User: How can a nanobody grip a mostly helical surface where oily side chains lie among charged ones that are costly to take out of water? The target is an RNA polymerase sigma factor 70 region 4 type 2 domain-containing protein from Flavobacteriia.

Target sequence: MSNKKKKEFMSLYKPVHTHFERFCKARAYGEMDFKDLMQETIVVAFEKLDELKNKETFLHFLFGISVRILSNSNKKRREAQWSDSFEKRSSDFPDTDKKLEIEDLYKALGQLPEQQREALILFEISGFSIKEIAVIQESGEDAVKKRLSRGRQELAQIITRQDSLVTN

Starting nanobody: QVQLVESGGGMVQPGGSLRLSCAASGFTFDEYHMSWVRRAPGKGPEWVSWITGFGIYKLYADSVKGRFTISRDNAKNTLYLQMNSLKPEDTALYYCARGNSFSGDFDYWGQGTQVTVSS

Structure prediction before any mutation:
Amino acid sequence: MSNKKKKEFMSLYKPVHTHFERFCKARAYGEMDFKDLMQETIVVAFEKLDELKNKETFLHFLFGISVRILSNSNKKRREAQWSDSFEKRSSDFPDTDKKLEIEDLYKALGQLPEQQREALILFEISGFSIKEIAVIQESGEDAVKKRLSRGRQELAQIITRQDSLVTN
Amino acid sequence: QVQLVESGGGMVQPGGSLRLSCAASGFTFDEYHMSWVRRAPGKGPEWVSWITGFGIYKLYADSVKGRFTISRDNAKNTLYLQMNSLKPEDTALYYCARGNSFSGDFDYWGQGTQVTVSS
Repeated sequence: MSNKKKKEFMSLYKPVHTHFERFCKARAYGEMDFKDLMQETIVVAFEKLDELKNKETFLHFLFGISVRILSNSNKKRREAQWSDSFEKRSSDFPDTDKKLEIEDLYKALGQLPEQQREALILFEISGFSIKEIAVIQESGEDAVKKRLSRGRQELAQIITRQDSLVTN
Repeated sequence: QVQLVESGGGMVQPGGSLRLSCAASGFTFDEYHMSWVRRAPGKGPEWVSWITGFGIYKLYADSVKGRFTISRDNAKNTLYLQMNSLKPEDTALYYCARGNSFSGDFDYWGQGTQVTVSS
């Protein structure tokens, strides 16, 4: 029984491990250890595996759980050193060209105001709708749309500045 | 009124390529995640691919991974599916679908464009 459930879980998890790890690195950046977020999410996802309606959406199932874990963590640590969290170095990169682009994305996301950064990660990495983000951020849909619009503009400017600094 | 209009289908030999387009109107395109879904003769709908509103993240069904590429041009309100190395089992009516949930549920569908792969 539990051995069968463990095998089923691992068959769903192995194909999405890299994408889930990338989400956790981006979303937990400056707030908590992404490995702790991953471990906590995996435990909850295993416990709630029977709530998964469609196996093809397993990655989004992990994202939803991890966002709830981060929401609880943020409430407990909202007076924590916000700026210290953003300056925290990442030490867990594989040696690929995509690694450099991913790290630049994380740095750019970290430069956004918290609400814009969270909205953009929830929308673009987690795949939540604007309606779902509005519930998560306890805001109206119009406010979420503005955060996404402003966040996209700021992110594009940051990435463009980073590209212009890389010459010959 | 939300409208999704697919185009670019046709007949092609195995190994060939096609590029599908989906023109979107009646909503703010970049506020929604988008999918391609296909329906083969005598079968139910099969999810093919999904892309986030800004296009940063993409997913593919195992049956098309490595052969199909989803993309979007938000300035033109257009979703694309580049289909390479086409196989007879790719024969289907291909729909553009708008996402409404992190679970991949869809709330609007186009009329579809037919793709036929035969020798």

Reply: In general, a binder has to cover nonpolar surface while finding partners for the polar groups it buries. All structures here, and the effects of every replacement, come from computational prediction rather than measurement. Numbering runs sequentially along each chain, not by an antibody scheme.

User: Taking the start as the working design, what do Ile56Arg and Asn100Glu do?

Reply: They are expected to reduce affinity. In the binder's CDR2 loop, Ile56 rests against target Glu124 and hydrogen-bonds to it through the backbone, while Asn100 in CDR3 grazes target Ser129. The mutant cannot be placed reliably, so the cause is unclear.

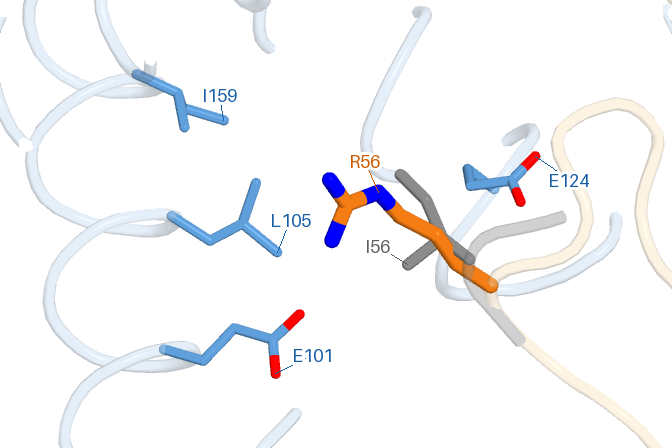
Ile56Arg near target Leu105 and Glu124, with the old side chain gray, the new one orange and target residues blue. Each close-up shows one of several predicted models, with close polar atoms joined by dashes; only those that persist from model to model count as bonds in the text.

User: What about Tyr57Ile with Ser101Leu?

Reply: Predicted binding is weaker. Binder Tyr57 only brushes target Arg22, Glu124 and Ile125, and Ser101 skims target Glu132. These faint contacts explain little, and the mutant has no dependable pose to compare.

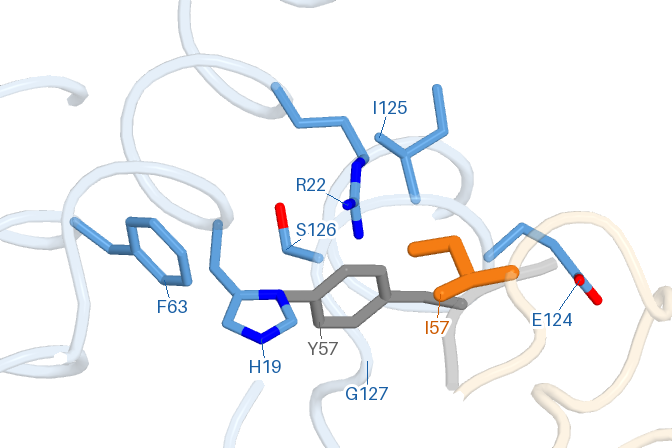
Tyr57Ile beside target Arg22, Glu124 and Ile125.

User: And Asp30Ser with Phe54Leu?

Reply: The modelled interaction gets weaker. Asp30 in CDR1 forms a salt bridge with target Arg152, while Phe54 in CDR2 lies against that arginine and Glu124. Losing either the charge or the ring could matter, but the mutant's placement is uncertain.

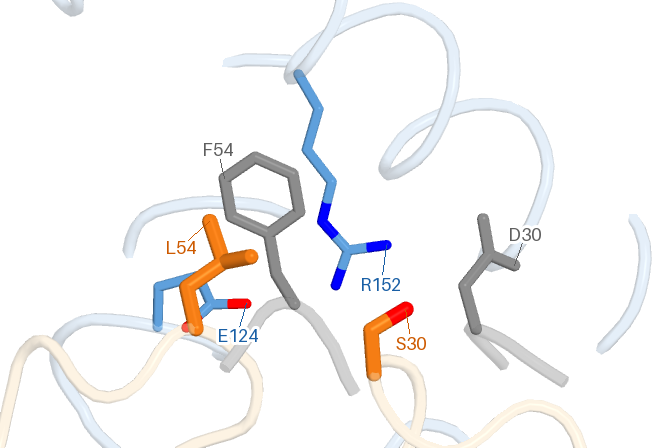
Phe54Leu and Asp30Ser with target Glu124 and Arg152.

User: What happens with Phe102Tyr in CDR3?

Reply: Predicted binding is about the same. The pose shifts, the ring trades target Phe128 for Leu59, and binder Tyr57 settles against target Arg22. The added hydroxyl seems tolerated without benefit, so the start remains the working design.

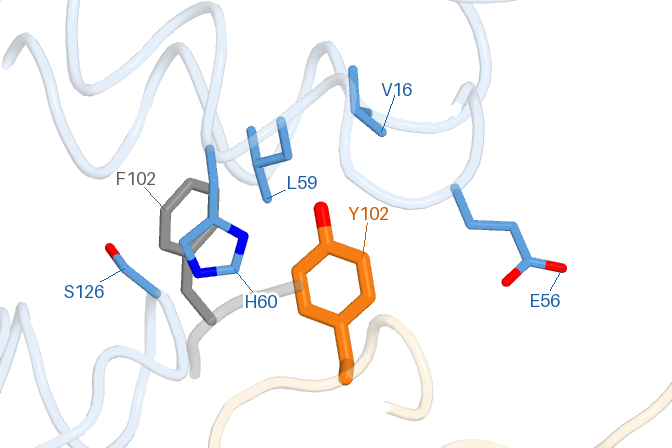
Phe102Tyr near target Val16 and Leu59, with the old binder laid onto the new pose.

User: And Ser103Arg next door?

Reply: This replacement is expected to enhance affinity, and it joins the working design. The pose shifts, but neither serine nor arginine holds a steady contact with the target, so direct contacts do not explain the gain.

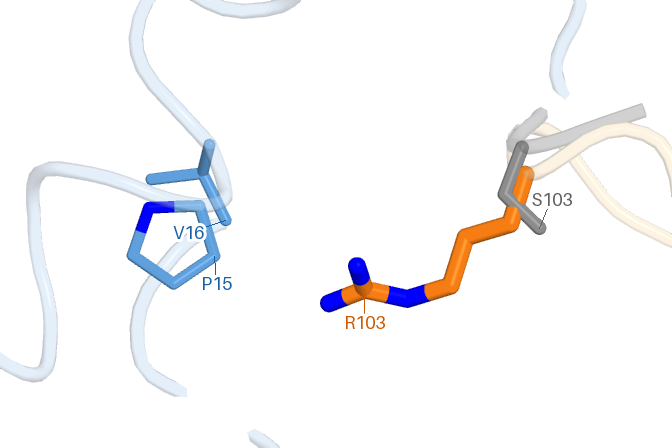
Ser103Arg near target Pro15 and Val16, with the old binder laid onto the new pose.

User: How do Thr52Ala and Ile56Leu fare in CDR2?

Reply: The modelled interaction gets stronger, and both are carried forward. Ala52 gives up threonine's hydrogen bond to target Glu124 but still touches that residue. Leu56 keeps the contacts isoleucine has in the current pose: packing with target Leu105 and Glu124, and a backbone hydrogen bond to the latter. Removing branches close to the backbone may ease the loop's fit, though neither replacement can be credited alone.

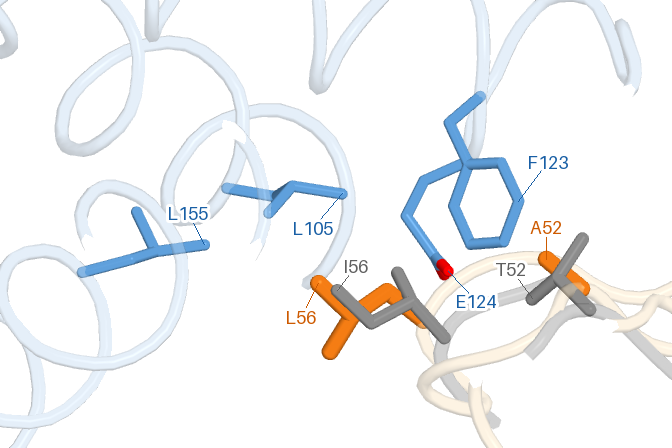
Ile56Leu and Thr52Ala with target Leu105, Phe123 and Glu124.

User: What comes of Gly53Asp with Phe54Ser?

Reply: Predicted binding is much weaker. In the working design, both positions hydrogen-bond to target Glu124 through their backbones, and Phe54 now nestles among target Leu120, Phe123, Glu124, Leu148 and Arg152. No reliable pose emerges for the mutant, but serine would plausibly leave that pocket empty while aspartate brings negative charge near the glutamate.

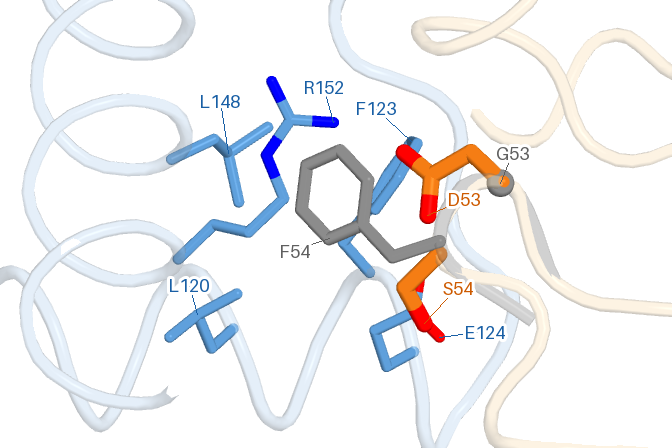
Phe54Ser and Gly53Asp laid onto the earlier pose, near target Phe123, Glu124 and Arg152.

User: What does Leu56Asn do?

Reply: It is expected to reduce affinity. Asparagine retains the contacts with target Glu124 but loses Leu105, suggesting that this spot prefers a nonpolar side chain. Elsewhere, a backbone bond to Glu124 passes from binder Gly53 to Gly55, and binder Phe102 loses its packing with target Val16 and its backbone bond to His19.

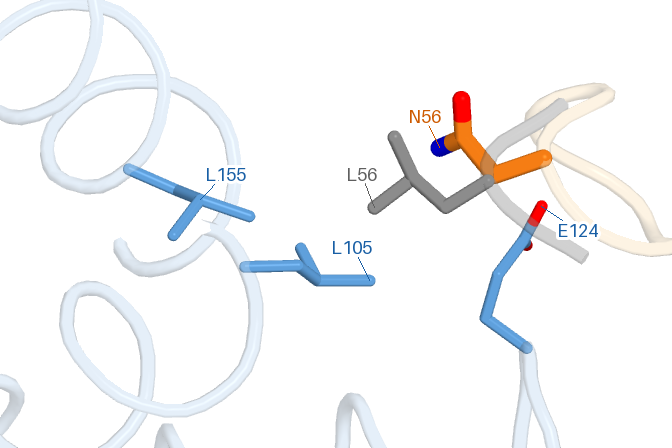
Leu56Asn with target Leu105, Glu124 and Leu155.

User: And Phe54Met together with Phe102Ile?

Reply: The modelled interaction gets weaker. Met54 holds on to target Glu124 and Arg152 but not Leu120, Phe123 or Leu148. Ile102 keeps its backbone bonds to target His19 and Glu132, losing Val16 while adding packing with Gly127 and Glu132. Binder Gly53 also loses its bond to Glu124, and Tyr57 its contact with target Ile125. Flat rings may fill these sites better, though the two effects cannot be separated.

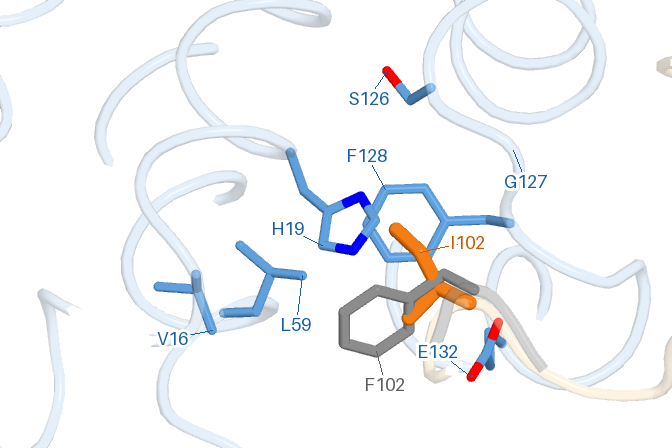
Phe102Ile among target Val16, His19, Leu59 and Phe128.

User: How about Gly53Tyr with Phe54Ile?

Reply: This pair is expected to reduce affinity sharply, and the mutant has no trustworthy pose. Tyrosine may crowd the place where the glycine backbone approaches target Glu124, and isoleucine may fit poorly where the ring meets target Leu120 and Phe123.

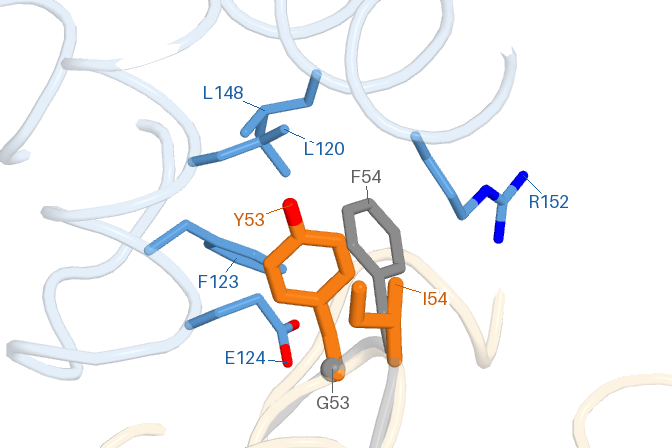
Phe54Ile and Gly53Tyr laid onto the earlier pose, near target Leu120, Phe123 and Glu124.

User: What follows from Ser101Asn?

Reply: Predicted binding is essentially unchanged. Either side chain merely grazes target Gly127 and Glu132, so swapping small polar groups probably alters little. The working design keeps serine.

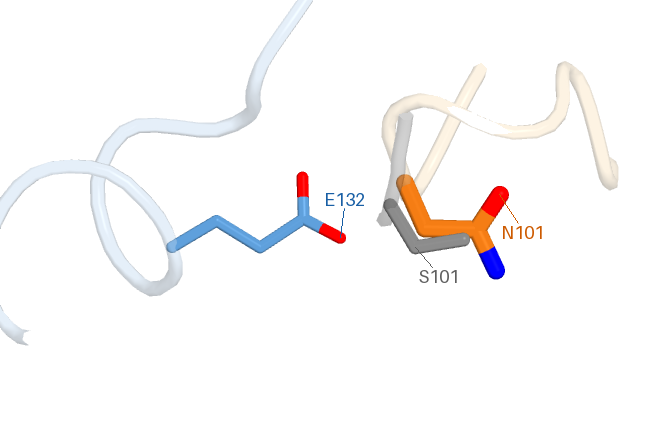
Ser101Asn beside target Glu132.

User: And Phe54Trp with Gly55Leu?

Reply: The modelled interaction gets far weaker. Binder Phe54 occupies its pocket, with Gly55 just touching target Glu124. Enlarging both could overcrowd the site or distort the loop, but without a credible pose this remains conjecture.

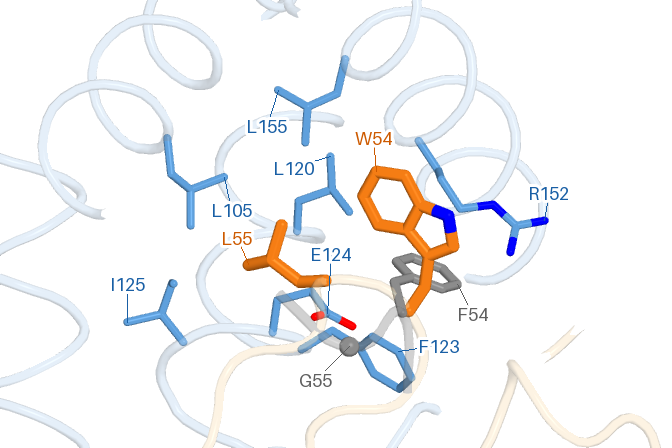
Phe54Trp and Gly55Leu laid onto the earlier pose, near target Leu120, Glu124 and Arg152.

User: What do Phe54Tyr and Phe102Gly do?

Reply: Predicted binding is weaker, and the pose shifts. Tyr54 preserves phenylalanine's contacts, whereas Gly102 loses the packing with target Val16, His19, Leu59 and Phe128, along with the backbone bonds to His19 and Glu132. That points toward the missing CDR3 ring, although a cost from the new hydroxyl cannot be excluded.

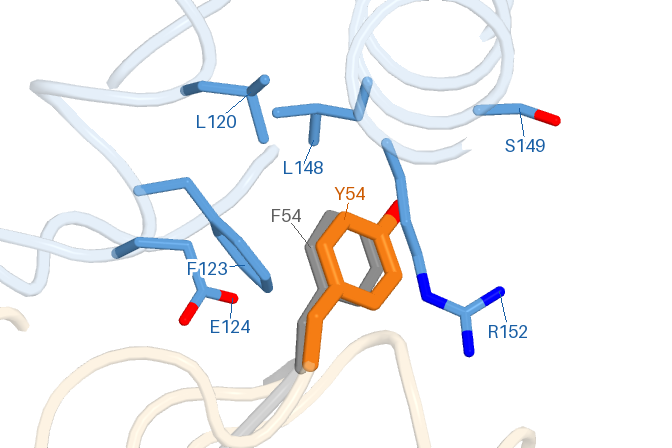
Phe54Tyr among target Leu120, Phe123, Leu148 and Arg152.

User: What about Leu56Arg on its own?

Reply: It is expected to reduce affinity greatly. Arginine keeps the packing and backbone bond with target Glu124, yet forms no salt bridge and loses Leu105. Binder Gly55 again replaces Gly53 in bonding to Glu124. As with asparagine, losing nonpolar contact seems costly, and partly burying a charge may add to the penalty.

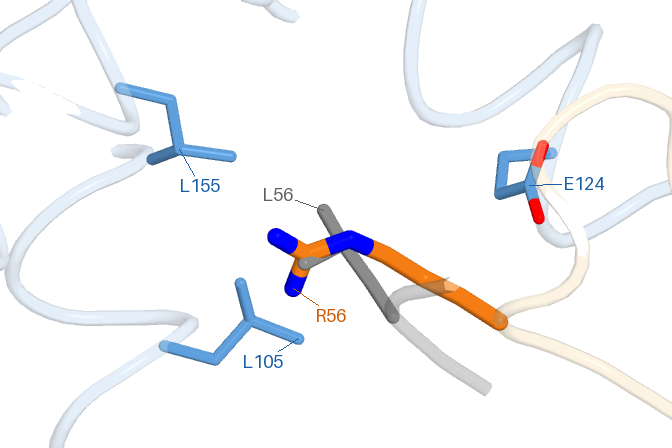
Leu56Arg with target Leu105, Glu124 and Leu155.

User: How do Asp30Asn and Glu31Gly fare in CDR1?

Reply: Predicted binding is stronger, and both enter the working design. The salt bridges from Asp30 to target Arg152 and from Glu31 to target Lys145 disappear. Both new residues only brush target Phe123, with Gly31 also skimming Ile130, while binder Phe102 and Arg103 gain packing with target Pro15. Exposed salt bridges often barely repay the water they displace, so giving these up may let CDR3 settle better. Neither replacement is tested alone.

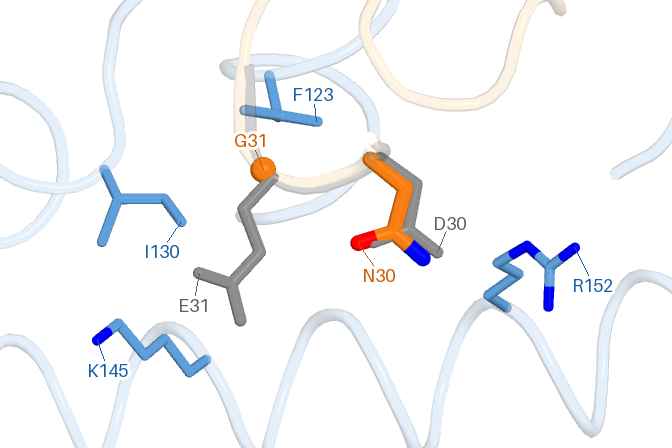
Glu31Gly and Asp30Asn with target Phe123, Ile130, Lys145 and Arg152.

User: And Trp50Lys with Phe54Trp?

Reply: The modelled interaction gets much weaker, and the binder adopts a different pose. Where Trp50 lies against target Gly127, lysine hydrogen-bonds to that residue's backbone. Trp54 leaves target Phe123, Leu148 and Arg152 for Leu105, Leu109 and Leu155. The larger ring may not suit the original pocket, but losing Trp50 could matter as well.

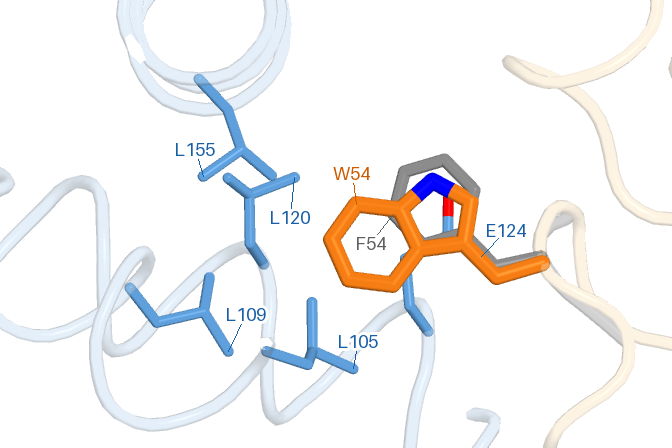
Phe54Trp near target Leu105, Leu109 and Leu155, with the old binder laid onto the new pose.

User: What happens with Tyr57Leu and Ser101Lys?

Reply: Predicted binding is far weaker. Binder Tyr57 now lies against target Arg22, Ile102 and Ile125, a span leucine may not cover. Ser101 hardly reaches target Glu132, and with the mutant's placement unresolved, nothing shows lysine pairing with that acid.

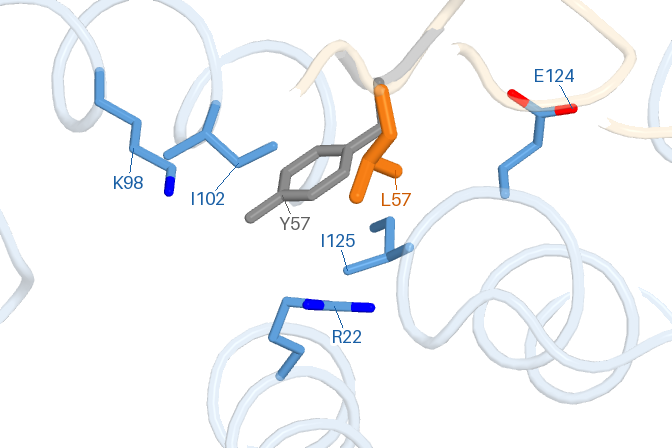
Tyr57Leu laid onto the earlier pose, near target Arg22, Ile102 and Ile125.

User: And Leu56Ile with Phe102Thr?

Reply: Together they are expected to reduce affinity greatly, and no convincing pose results. Threonine is probably too small to replace a ring touching target Pro15, Val16, His19, Leu59, Phe128 and Glu132. Isoleucine makes the same contacts as leucine in an earlier design, though its return may contribute too.

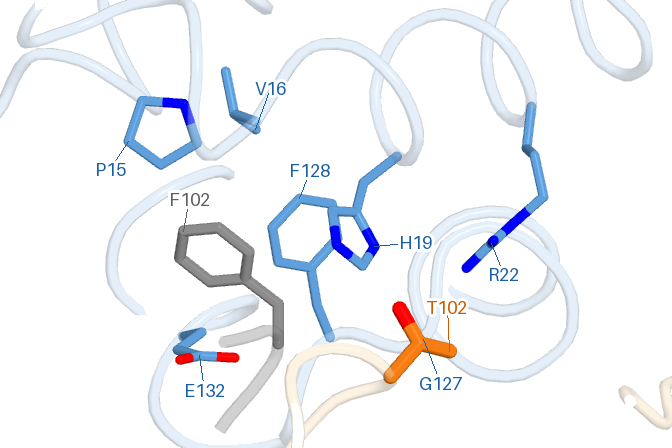
Phe102Thr laid onto the earlier pose, near target Pro15, Val16, His19 and Phe128.

User: Which design comes out best overall?

Reply: The one carrying Asp30Asn, Glu31Gly, Thr52Ala, Ile56Leu and Ser103Arg. Its predicted binding is much stronger than the start's, and its interface is modelled with confidence.

Final sequence: QVQLVESGGGMVQPGGSLRLSCAASGFTFNGYHMSWVRRAPGKGPEWVSWIAGFGLYKLYADSVKGRFTISRDNAKNTLYLQMNSLKPEDTALYYCARGNSFRGDFDYWGQGTQVTVSS

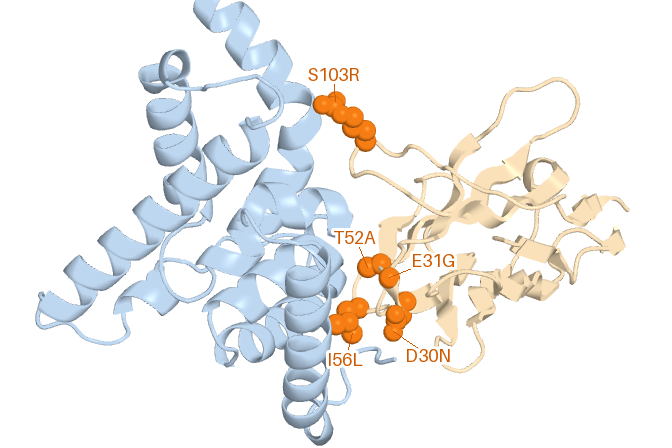
The whole final complex, with the target pale blue, the binder pale orange and side chains that differ from the start as orange spheres.

User: So what does this target want from a binder?

Reply: The predictions favor a CDR2 that meets target Glu124 with backbone hydrogen bonds from Gly53, Phe54 and Leu56, surrounded by largely nonpolar packing. Ala52 touches that glutamate, Phe54 fills the pocket by target Leu120, Phe123 and Leu148, Leu56 covers target Leu105, and Tyr57 spans target Arg22, Ile102 and Ile125. Binder His33 bonds to the target backbone at Phe123 and Phe128, while Trp50 rests on Gly127. In CDR3, they favor an aromatic ring at 102 with arginine beside it, and in CDR1, neutral Asn30 and Gly31 over the acidic pair.

The clearest thing to avoid is a polar or charged side chain at binder position 56. The predictions also disfavor replacing glycines 53 and 55 or Phe54, or removing the rings at 50, 57 and 102, although that evidence comes from paired replacements.